The binder covers a largely hydrophobic patch on a YceI family protein from Actinomycetes, where several strands and their neighbouring loops present aromatic and aliphatic side chains. The binder is an antibody Fv. Every structure and binding effect described here comes from computation, and none has been measured.

Target sequence: MATTMAVDGTWTIKFKTPGGERQADLVFKTDGETLTGTFDNAELHDGRTDGKELSFKAQLTAPFKVKIKASATVEGDAITGKAKAGIMTIAFAGARKTR

Starting Fv: VH: EVKLVESGGGLVKLGGSLKLSCAASGFTFSKSWMSWVRQTPEKRLELVAAINPDGSKTYYPDTVKGLFTISRDNAKNTLYLQMSRLKSEDTALYYCTREAKSFFGLYLIDYWGQGTSVTVSS VL: DIVLTQSTSSLSASLGDRVTITCRASQDIKLALSWYQQRPDGTVKLLIYYADQLNSGVPSRFSGSGSGTDYSLTITNLEQEDIATYFCQQSYGGYAWTFGGGTKLEIK

Folding the sequences together gives this model.
């Protein structure tokens, strides 16, 4: 009940890439330890959470396919994490999107 | 089905000018970043110009800045390269290229034309 | 300018071999490295982006690796169609991208 609401919602994250700083939205929905939702427009796969720590996979598609594997920690309205794409690892940080 | 066909190459004298064209099909040209890449006789590849979808932003390396001008006509699905004050080192095979912006913000070349040859002679 | 050096300009190998082509950058390019194949007829295709990601339609016998300044392309189980020149390319920092000098692969 209360713990399922801790990560649910929309989060705006920022991350630095070789091509500059990028921003994306994460949408989370929980059912027990199962985490679903989207990273930008890509569906999450294999998502799990204990209400504070979370992990998921996604496949970004256009114009180039990139499979990502991410882990993150939520503390209040703040989120921090890492995403791995092949050998590339990118740290991200963000906050719960108001609304 | 992406197709890029260059034309307008040929023999030109030192100090001369030449305008290359690239006819594009099989994609939404007006939404794509485009570039010109040349291959020298020594087989080295060099970016010579890039242009954004609406033509408002261009990029040139220092070697051709002020000498080459990239432009586009989105109504005709055509990319252009105007070359001026040509030097012997501008002798090359000139490729029309389509760029795509990856999720990580990198501009990658995902399609290449067959090239049009430019020879600068005295 | 970022300089990419492919120290081997020409490689000779047999069908079925494994070959490795190297590319060294003059500074850290943070995995912003791509590999292109130019066939003898002049056609050019993108093989690998982000150092190790295969482009659609590229055979799995191609792979990329590296980090920092040192990158490589590996081709296993060489086939006749792999006769080509291979170029690395960096796109670190946007439009300041440059190419390596190329490595010509010949099958003996």
């Amino acid at each position: 009940m209360a713990t399922t609401m801790a990560v649910d919602g929309t989060w705006t994250i920022k991350f630095k890439t070789p091509g500059g700083e990028r921003q994306a939205d994460l949408v989370f929905k929980t059912d027990g330890e199962t985490l679903t939702g989207t990273f930008d427009n890509a569906e999450l796969h294999d998502g799990r959470t204990d209400g504070k720590e979370l992990s998921f996979k996604a496949q970004l598609t256009a114009p180039f396919k990139v499979k990502i594997k991410a882990s993150a920690t939520v503390e209040g309205d703040a989120i921090t994490g890492k995403a791995k794409a092949g050998i590339m690892t990118i740290a991200f940080a963000g906050a719960r999107k108001t609304r | 089905e992406v197709k890029l066909v260059e034309s307008g190459g040929g023999l030109v004298k030192l100090g001369g000018s030449l305008k290359l064209s690239c006819a594009a099909s099989g994609f939404t040209f007006s939404k794509s970043w485009m570039s010109w890449v040349r291959q020298t006789p020594e087989k080295r590849l060099e970016l010579v110009a890039a242009i954004n979808p609406d033509g408002s932003k261009t990029y040139y390396p220092d070697t051709v800045k002020g000498l080459f001008t990239i432009s586009r006509d989105n109504a005709k699905n055509t990319l252009y390269l105007q070359m001026s004050r040509l030097k012997s080192e501008d002798t090359a095979l000139y490729y029309c290229t389509r760029e795509a912006k990856s999720f990580f913000g990198l501009y990658l070349i995902d399609y290449w034309g067959q090239g049009t040859s430019v020879t600068v002679s005295s | 300018d970022i300089v990419l050096t492919q120290s081997t300009s020409s490689l000779s190998a047999s069908l079925g071999d494994r070959v490795t082509i190297t590319c060294r950058a003059s500074q850290d390019i943070k995995l912003a490295l791509s590999w292109y194949q130019q066939r003898p007829d002049g056609t050019v295709k993108l093989l690998i982006y982000y150092a190790d990601q295969l482009n659609s339609g590229v055979p799995s016998r191609f792979s990329g690796s590296g980090s920092g300044t040192d990158y490589s392309l590996t081709i296993t189980n060489l086939e006749q169609e792999d006769i080509a020149t291979y170029f690395c390319q960096q796109s670190y920092g946007g439009y300041a991208w440059t190419f390596g000098g190329g490595t010509k692969l010949e099958i003996k």

H: and L: mark heavy- and light-chain residues, numbered sequentially along each chain rather than by an antibody scheme. Residues without a prefix belong to the target. Each variant is built on, and compared with, the incumbent, the best design so far.

The first variant pairs H:Leu106Trp with H:Asp110Tyr, both in CDR-H3, and comes out behind in the prediction. The tryptophan keeps the leucine's contact with Pro18 and adds Met88, while the tyrosine keeps Phe64 and adds Pro63. However, the pose shifts and L:Tyr50 loses Met88. The extra bulk may displace existing packing, though the blame can't be assigned to either mutation alone.

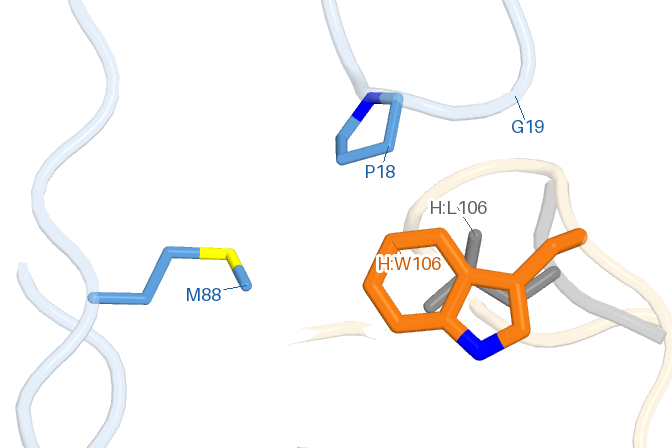
H:Leu106Trp near Pro18, Gly19 and Met88, with the old side chain in gray, the new one in orange and target residues in blue. The close-ups each come from a single predicted structure, whose polar contacts are dashed; only those that persist from model to model count as bonds in the text.

H:Gly105Leu, in the same loop, is expected to be a much weaker binder. The glycine only grazes Thr17, Gly19 and Arg22, and with leucine there the complex can't be modelled reliably. Glycine takes little room and permits unusual backbone angles, either of which could matter here.

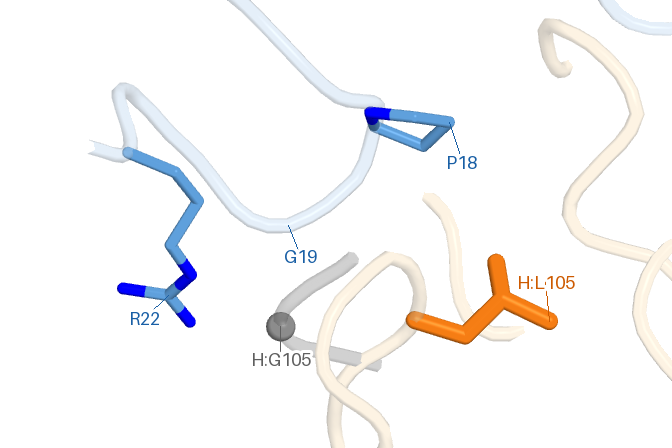
H:Gly105Leu laid onto the incumbent's pose, with Pro18, Gly19 and Arg22.

With L:Leu31Phe in CDR-L1, the design comes out ahead in the prediction and becomes the incumbent. Both side chains lie against Ile87 and Met88. Since the partners are unchanged, the likely explanation is that a broad aromatic ring covers these hydrophobic residues better than leucine does.

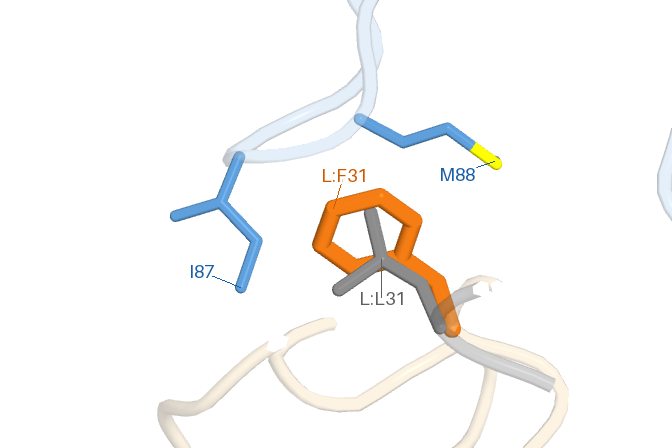
L:Leu31Phe beside Ile87 and Met88.

H:Phe103Tyr, at the tip of CDR-H3, leaves predicted binding about the same and is not kept. Either ring sits against Phe15, Phe39 and Leu60. The phenylalanine makes a backbone hydrogen bond to Arg22, whereas the tyrosine lies against Arg22 and hydrogen-bonds to both it and Asp40. Its neighbour H:Phe104 also gains Leu60. The new polar bonding may only repay the cost of taking a hydroxyl out of water.

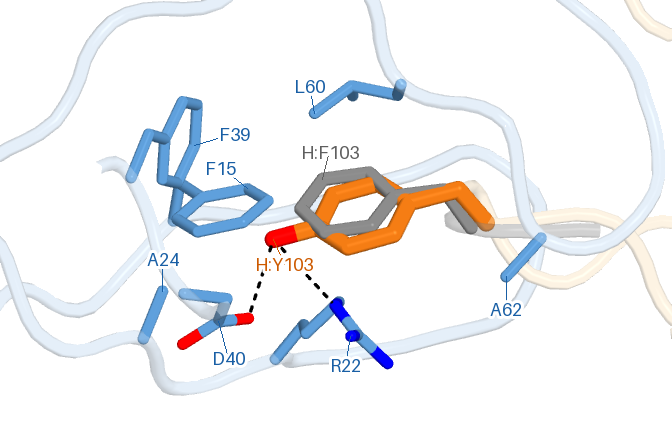
H:Phe103Tyr among Phe15, Arg22, Ala24, Phe39, Asp40, Leu60 and Ala62.

The prediction is also level for H:Leu108Ile, so the incumbent stands. This CDR-H3 residue rests against Phe64 before and after, and the target's ring seems indifferent to where the aliphatic side chain branches.

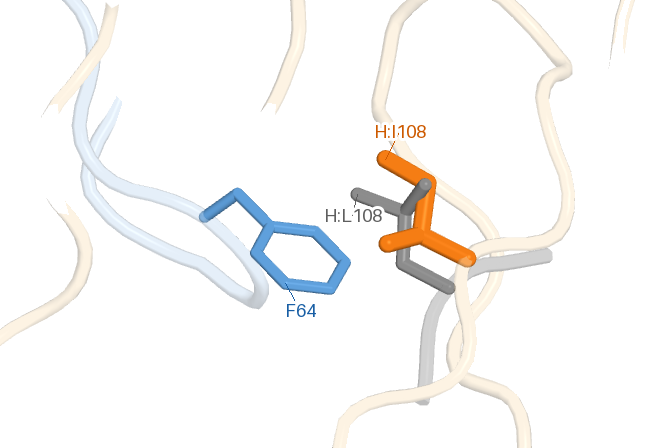
H:Leu108Ile next to Phe64.

Combining H:Leu108Ile with L:Gln53Ser in CDR-L2 puts the design far behind in the prediction. In the incumbent, the leucine meets Phe64 and the glutamine just brushes Lys65, Val66, Lys67, Ala85 and Gly86. The variant has no dependable placement on the target. Isoleucine was harmless alone, so suspicion falls on the serine or the pairing, although such light contacts don't explain so large a loss.

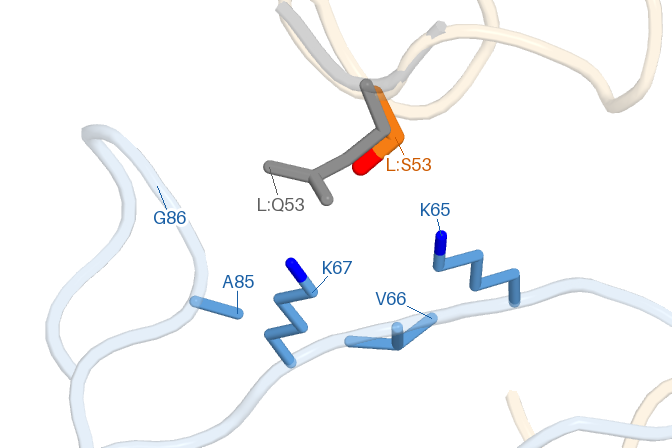
L:Gln53Ser superimposed on the incumbent's pose, with Lys65, Val66, Lys67, Ala85 and Gly86.

H:Leu108Ile together with H:Asp110Gln is expected to be a stronger binder, and both mutations are carried forward. Both positions still touch Phe64, while the framework residue L:Tyr49 gains side-on contact with Lys65 and L:Gln53 settles against Val66. Removing a negative charge beside a hydrophobic ring is a plausible benefit. The isoleucine made no difference by itself, which points to the glutamine, but that may depend on having both.

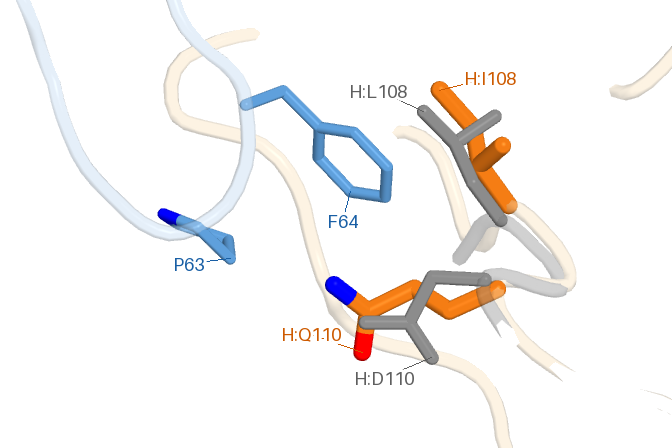
H:Asp110Gln and H:Leu108Ile with Pro63 and Phe64.

L:Phe31Trp comes out far ahead in the prediction and takes over as incumbent. Where phenylalanine reached Ile87 and Met88, tryptophan also reaches Thr17, Pro18 and Ile90, bridging two segments of the target. Nearby, H:Phe104 gains Leu60, L:Tyr50 gains Phe64 and L:Ala51 gains Ile87. A backbone hydrogen bond between H:Phe104 and Gly19 is lost, but the broader hydrophobic fit apparently outweighs it.

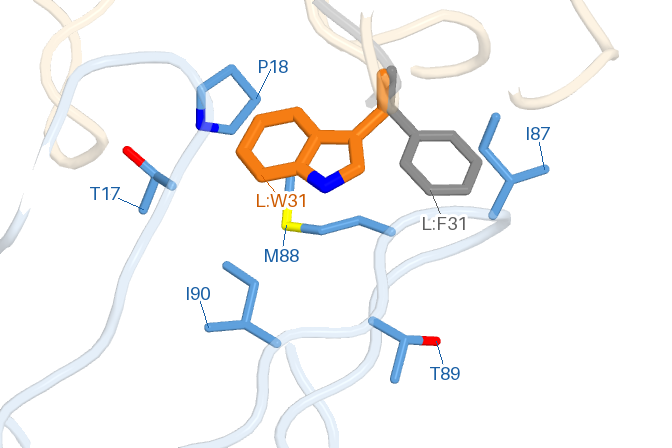
L:Phe31Trp with Thr17, Pro18, Ile87, Met88, Thr89 and Ile90.

The pair H:Gln110Tyr and L:Tyr92Phe comes out even with the incumbent in the prediction, and neither is retained. The heavy-chain position stays on Phe64, and the CDR-L3 ring stays on Pro18. Unless the effects cancel, this suggests that H:110 accepts more than one uncharged side chain and that the hydroxyl at L:92 contributes little. It also suggests that tyrosine at H:110 is not harmful in itself, despite its presence in the first variant.

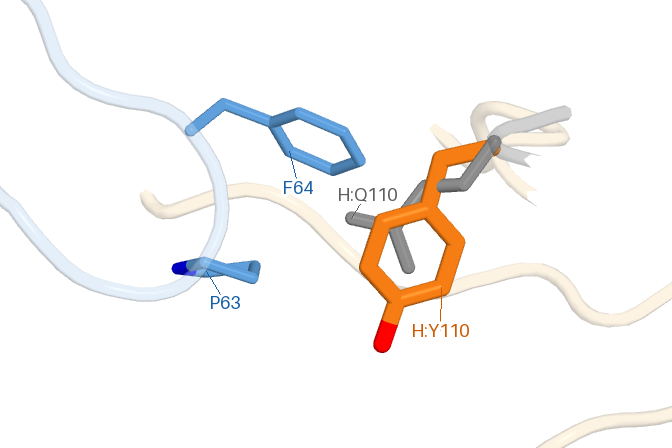
H:Gln110Tyr beside Pro63 and Phe64.

A far weaker binder is expected from L:Ala51Lys in CDR-L2. The lysine touches Ile87 as the alanine did, but L:Trp31 loses Thr17, H:Phe103 loses Asp40, and H:Phe104 trades Leu60 for Ala85 and its former bond to Gly19. A long, charged side chain probably suits this hydrophobic spot poorly and disturbs the fit around it.

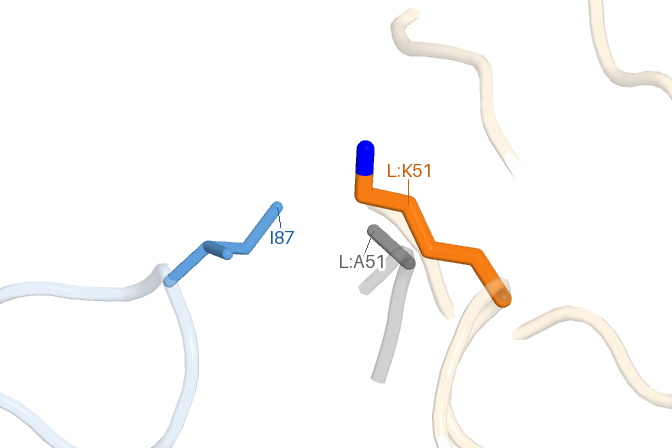
L:Ala51Lys against Ile87.

H:Phe104Asn falls far behind in the prediction. The phenylalanine nestles among Thr17, Leu60, Met88 and Ile90, whereas the asparagine keeps only Thr17, including the backbone hydrogen bond. H:Phe103 shifts toward Val66, Met88 and Ile90 at the expense of Phe39 and Asp40, and L:Trp31 loses Thr17. It looks as though a small polar residue leaves a hydrophobic hollow that the adjacent ring can fill only by giving up part of its own site.

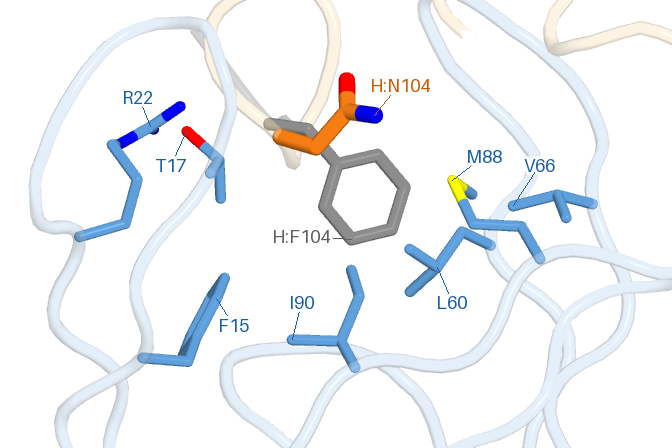
H:Phe104Asn with Phe15, Thr17, Arg22, Leu60, Val66, Met88 and Ile90.

For L:Ile29Ser in CDR-L1, expected binding is essentially unchanged, and the isoleucine stays. Both residues make only glancing contact with Pro18, so the position appears to add little directly to the interface.

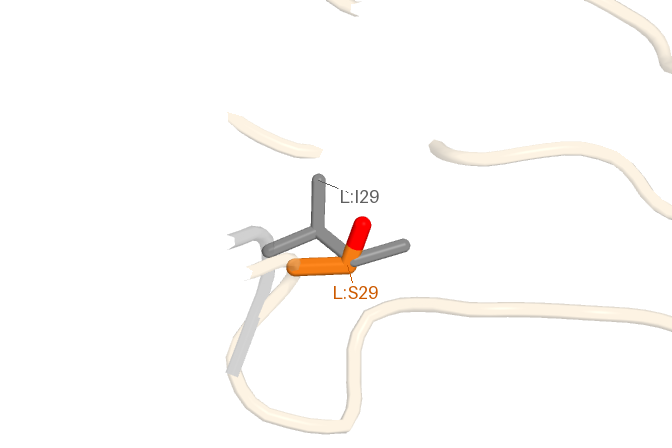
L:Ile29Ser, with no target residue close enough to be drawn.

L:Lys30Arg also ties with the incumbent in the prediction and is set aside. The lysine lies against Pro18. The arginine keeps that contact, adds Thr17 and hydrogen-bonds to the backbones of Lys16 and Thr89. Those bonds may gain little because they replace bonds to water and restrain a flexible side chain.

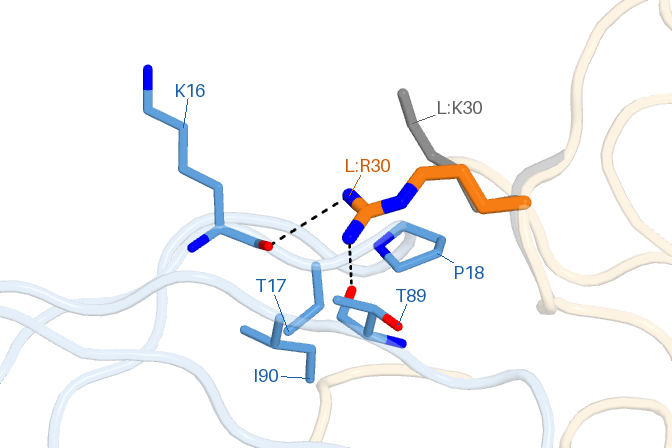
L:Lys30Arg with Lys16, Thr17, Pro18, Thr89 and Ile90.

H:Ala100Glu in CDR-H3 is expected to bind much more weakly. The glutamate meets the same Pro63 and Phe64 as the alanine, but neither can offset its charge. Farther away, L:Trp31 loses Thr17 and Pro18, and H:Phe104 exchanges Leu60 for Ala85 and the Gly19 bond. Added size and charge at a snug, nonpolar spot could account for that wider disruption.

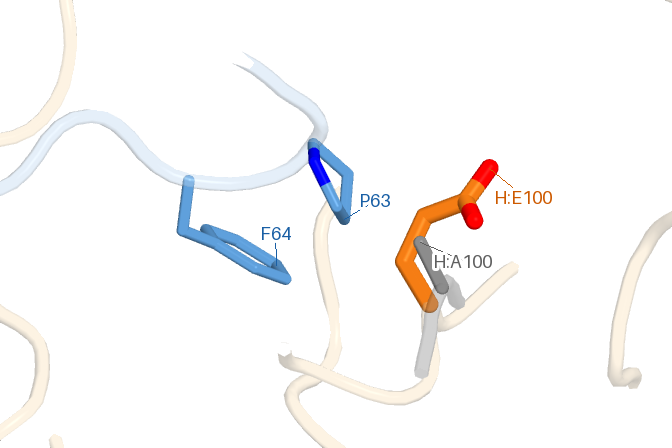
H:Ala100Glu beside Pro63 and Phe64.

Making L:Trp31Phe and L:Tyr92Phe together leaves the design behind in the prediction. The ring at L:92 still meets Pro18, but L:31 falls back to Ile87 and Met88. The contacts that H:Phe104, L:Tyr50 and L:Ala51 gained with the tryptophan disappear, and the Gly19 bond returns. This mirrors the earlier single mutation at L:31, making the smaller ring the likely cause.

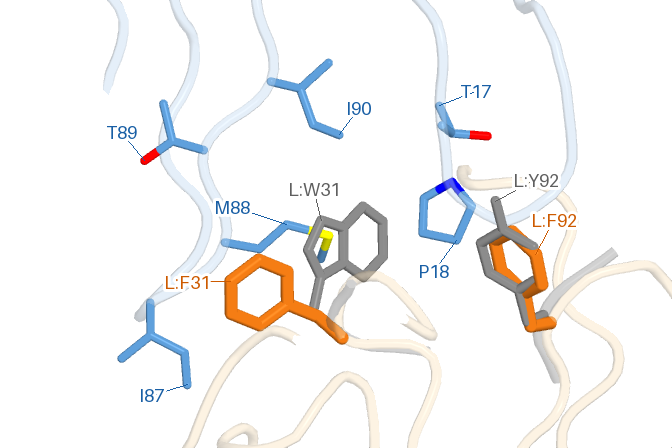
L:Trp31Phe and L:Tyr92Phe with Thr17, Pro18, Ile87, Met88, Thr89 and Ile90.

L:Tyr50Phe in CDR-L2 makes no real difference to predicted binding and is not adopted. The ring lies against Phe64, Val66 and Met88 with or without its hydroxyl, and H:Phe104 picks up Val66. The ring itself seems to be the useful part.

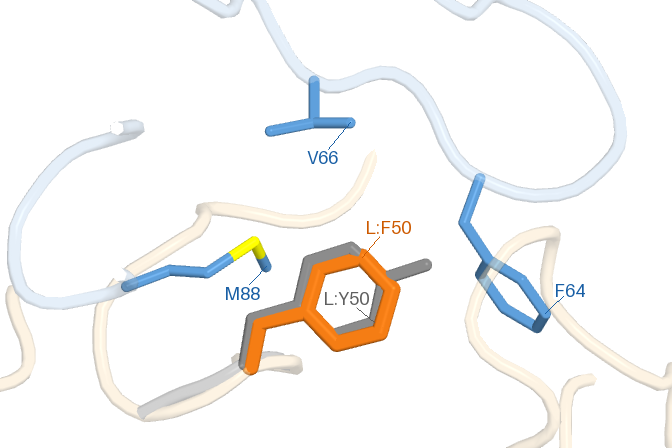
L:Tyr50Phe with Phe64, Val66 and Met88.

The best design overall carries H:Leu108Ile, H:Asp110Gln and L:Leu31Trp. It is expected to be a much stronger binder than the starting Fv, and its interface is modelled with confidence.

Final Fv: VH: EVKLVESGGGLVKLGGSLKLSCAASGFTFSKSWMSWVRQTPEKRLELVAAINPDGSKTYYPDTVKGLFTISRDNAKNTLYLQMSRLKSEDTALYYCTREAKSFFGLYIIQYWGQGTSVTVSS VL: DIVLTQSTSSLSASLGDRVTITCRASQDIKWALSWYQQRPDGTVKLLIYYADQLNSGVPSRFSGSGSGTDYSLTITNLEQEDIATYFCQQSYGGYAWTFGGGTKLEIK

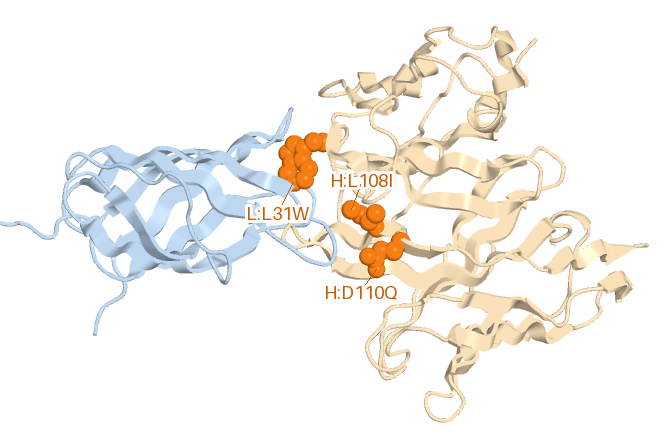
The whole final complex, with the target in pale blue, the binder in pale orange and the side chains that differ from the start as orange spheres.

For this target, the predictions favor large hydrophobic rings at the centre of the interface. That means phenylalanine at H:104 against Leu60, Met88 and Ile90, phenylalanine or tyrosine at H:103 against Phe15 and Phe39, and tryptophan at L:31, spanning from Thr17 and Pro18 to Ile87, Met88 and Ile90. Around Phe64 they favor uncharged residues: alanine at H:100, leucine or isoleucine at H:108, tyrosine or phenylalanine at L:50, and glutamine or possibly tyrosine at H:110. Glycine at H:105 and alanine at L:51 are best kept, as, more tentatively, are leucine at H:106 and glutamine at L:53.

The predictions argue against long charged side chains beside Phe64 or Ile87 at the alanine positions, a small polar residue at H:104, and bulk at H:105. Extra hydrogen bonds at H:103 and L:30 bring no predicted gain, so the design effort is better spent on hydrophobic fit.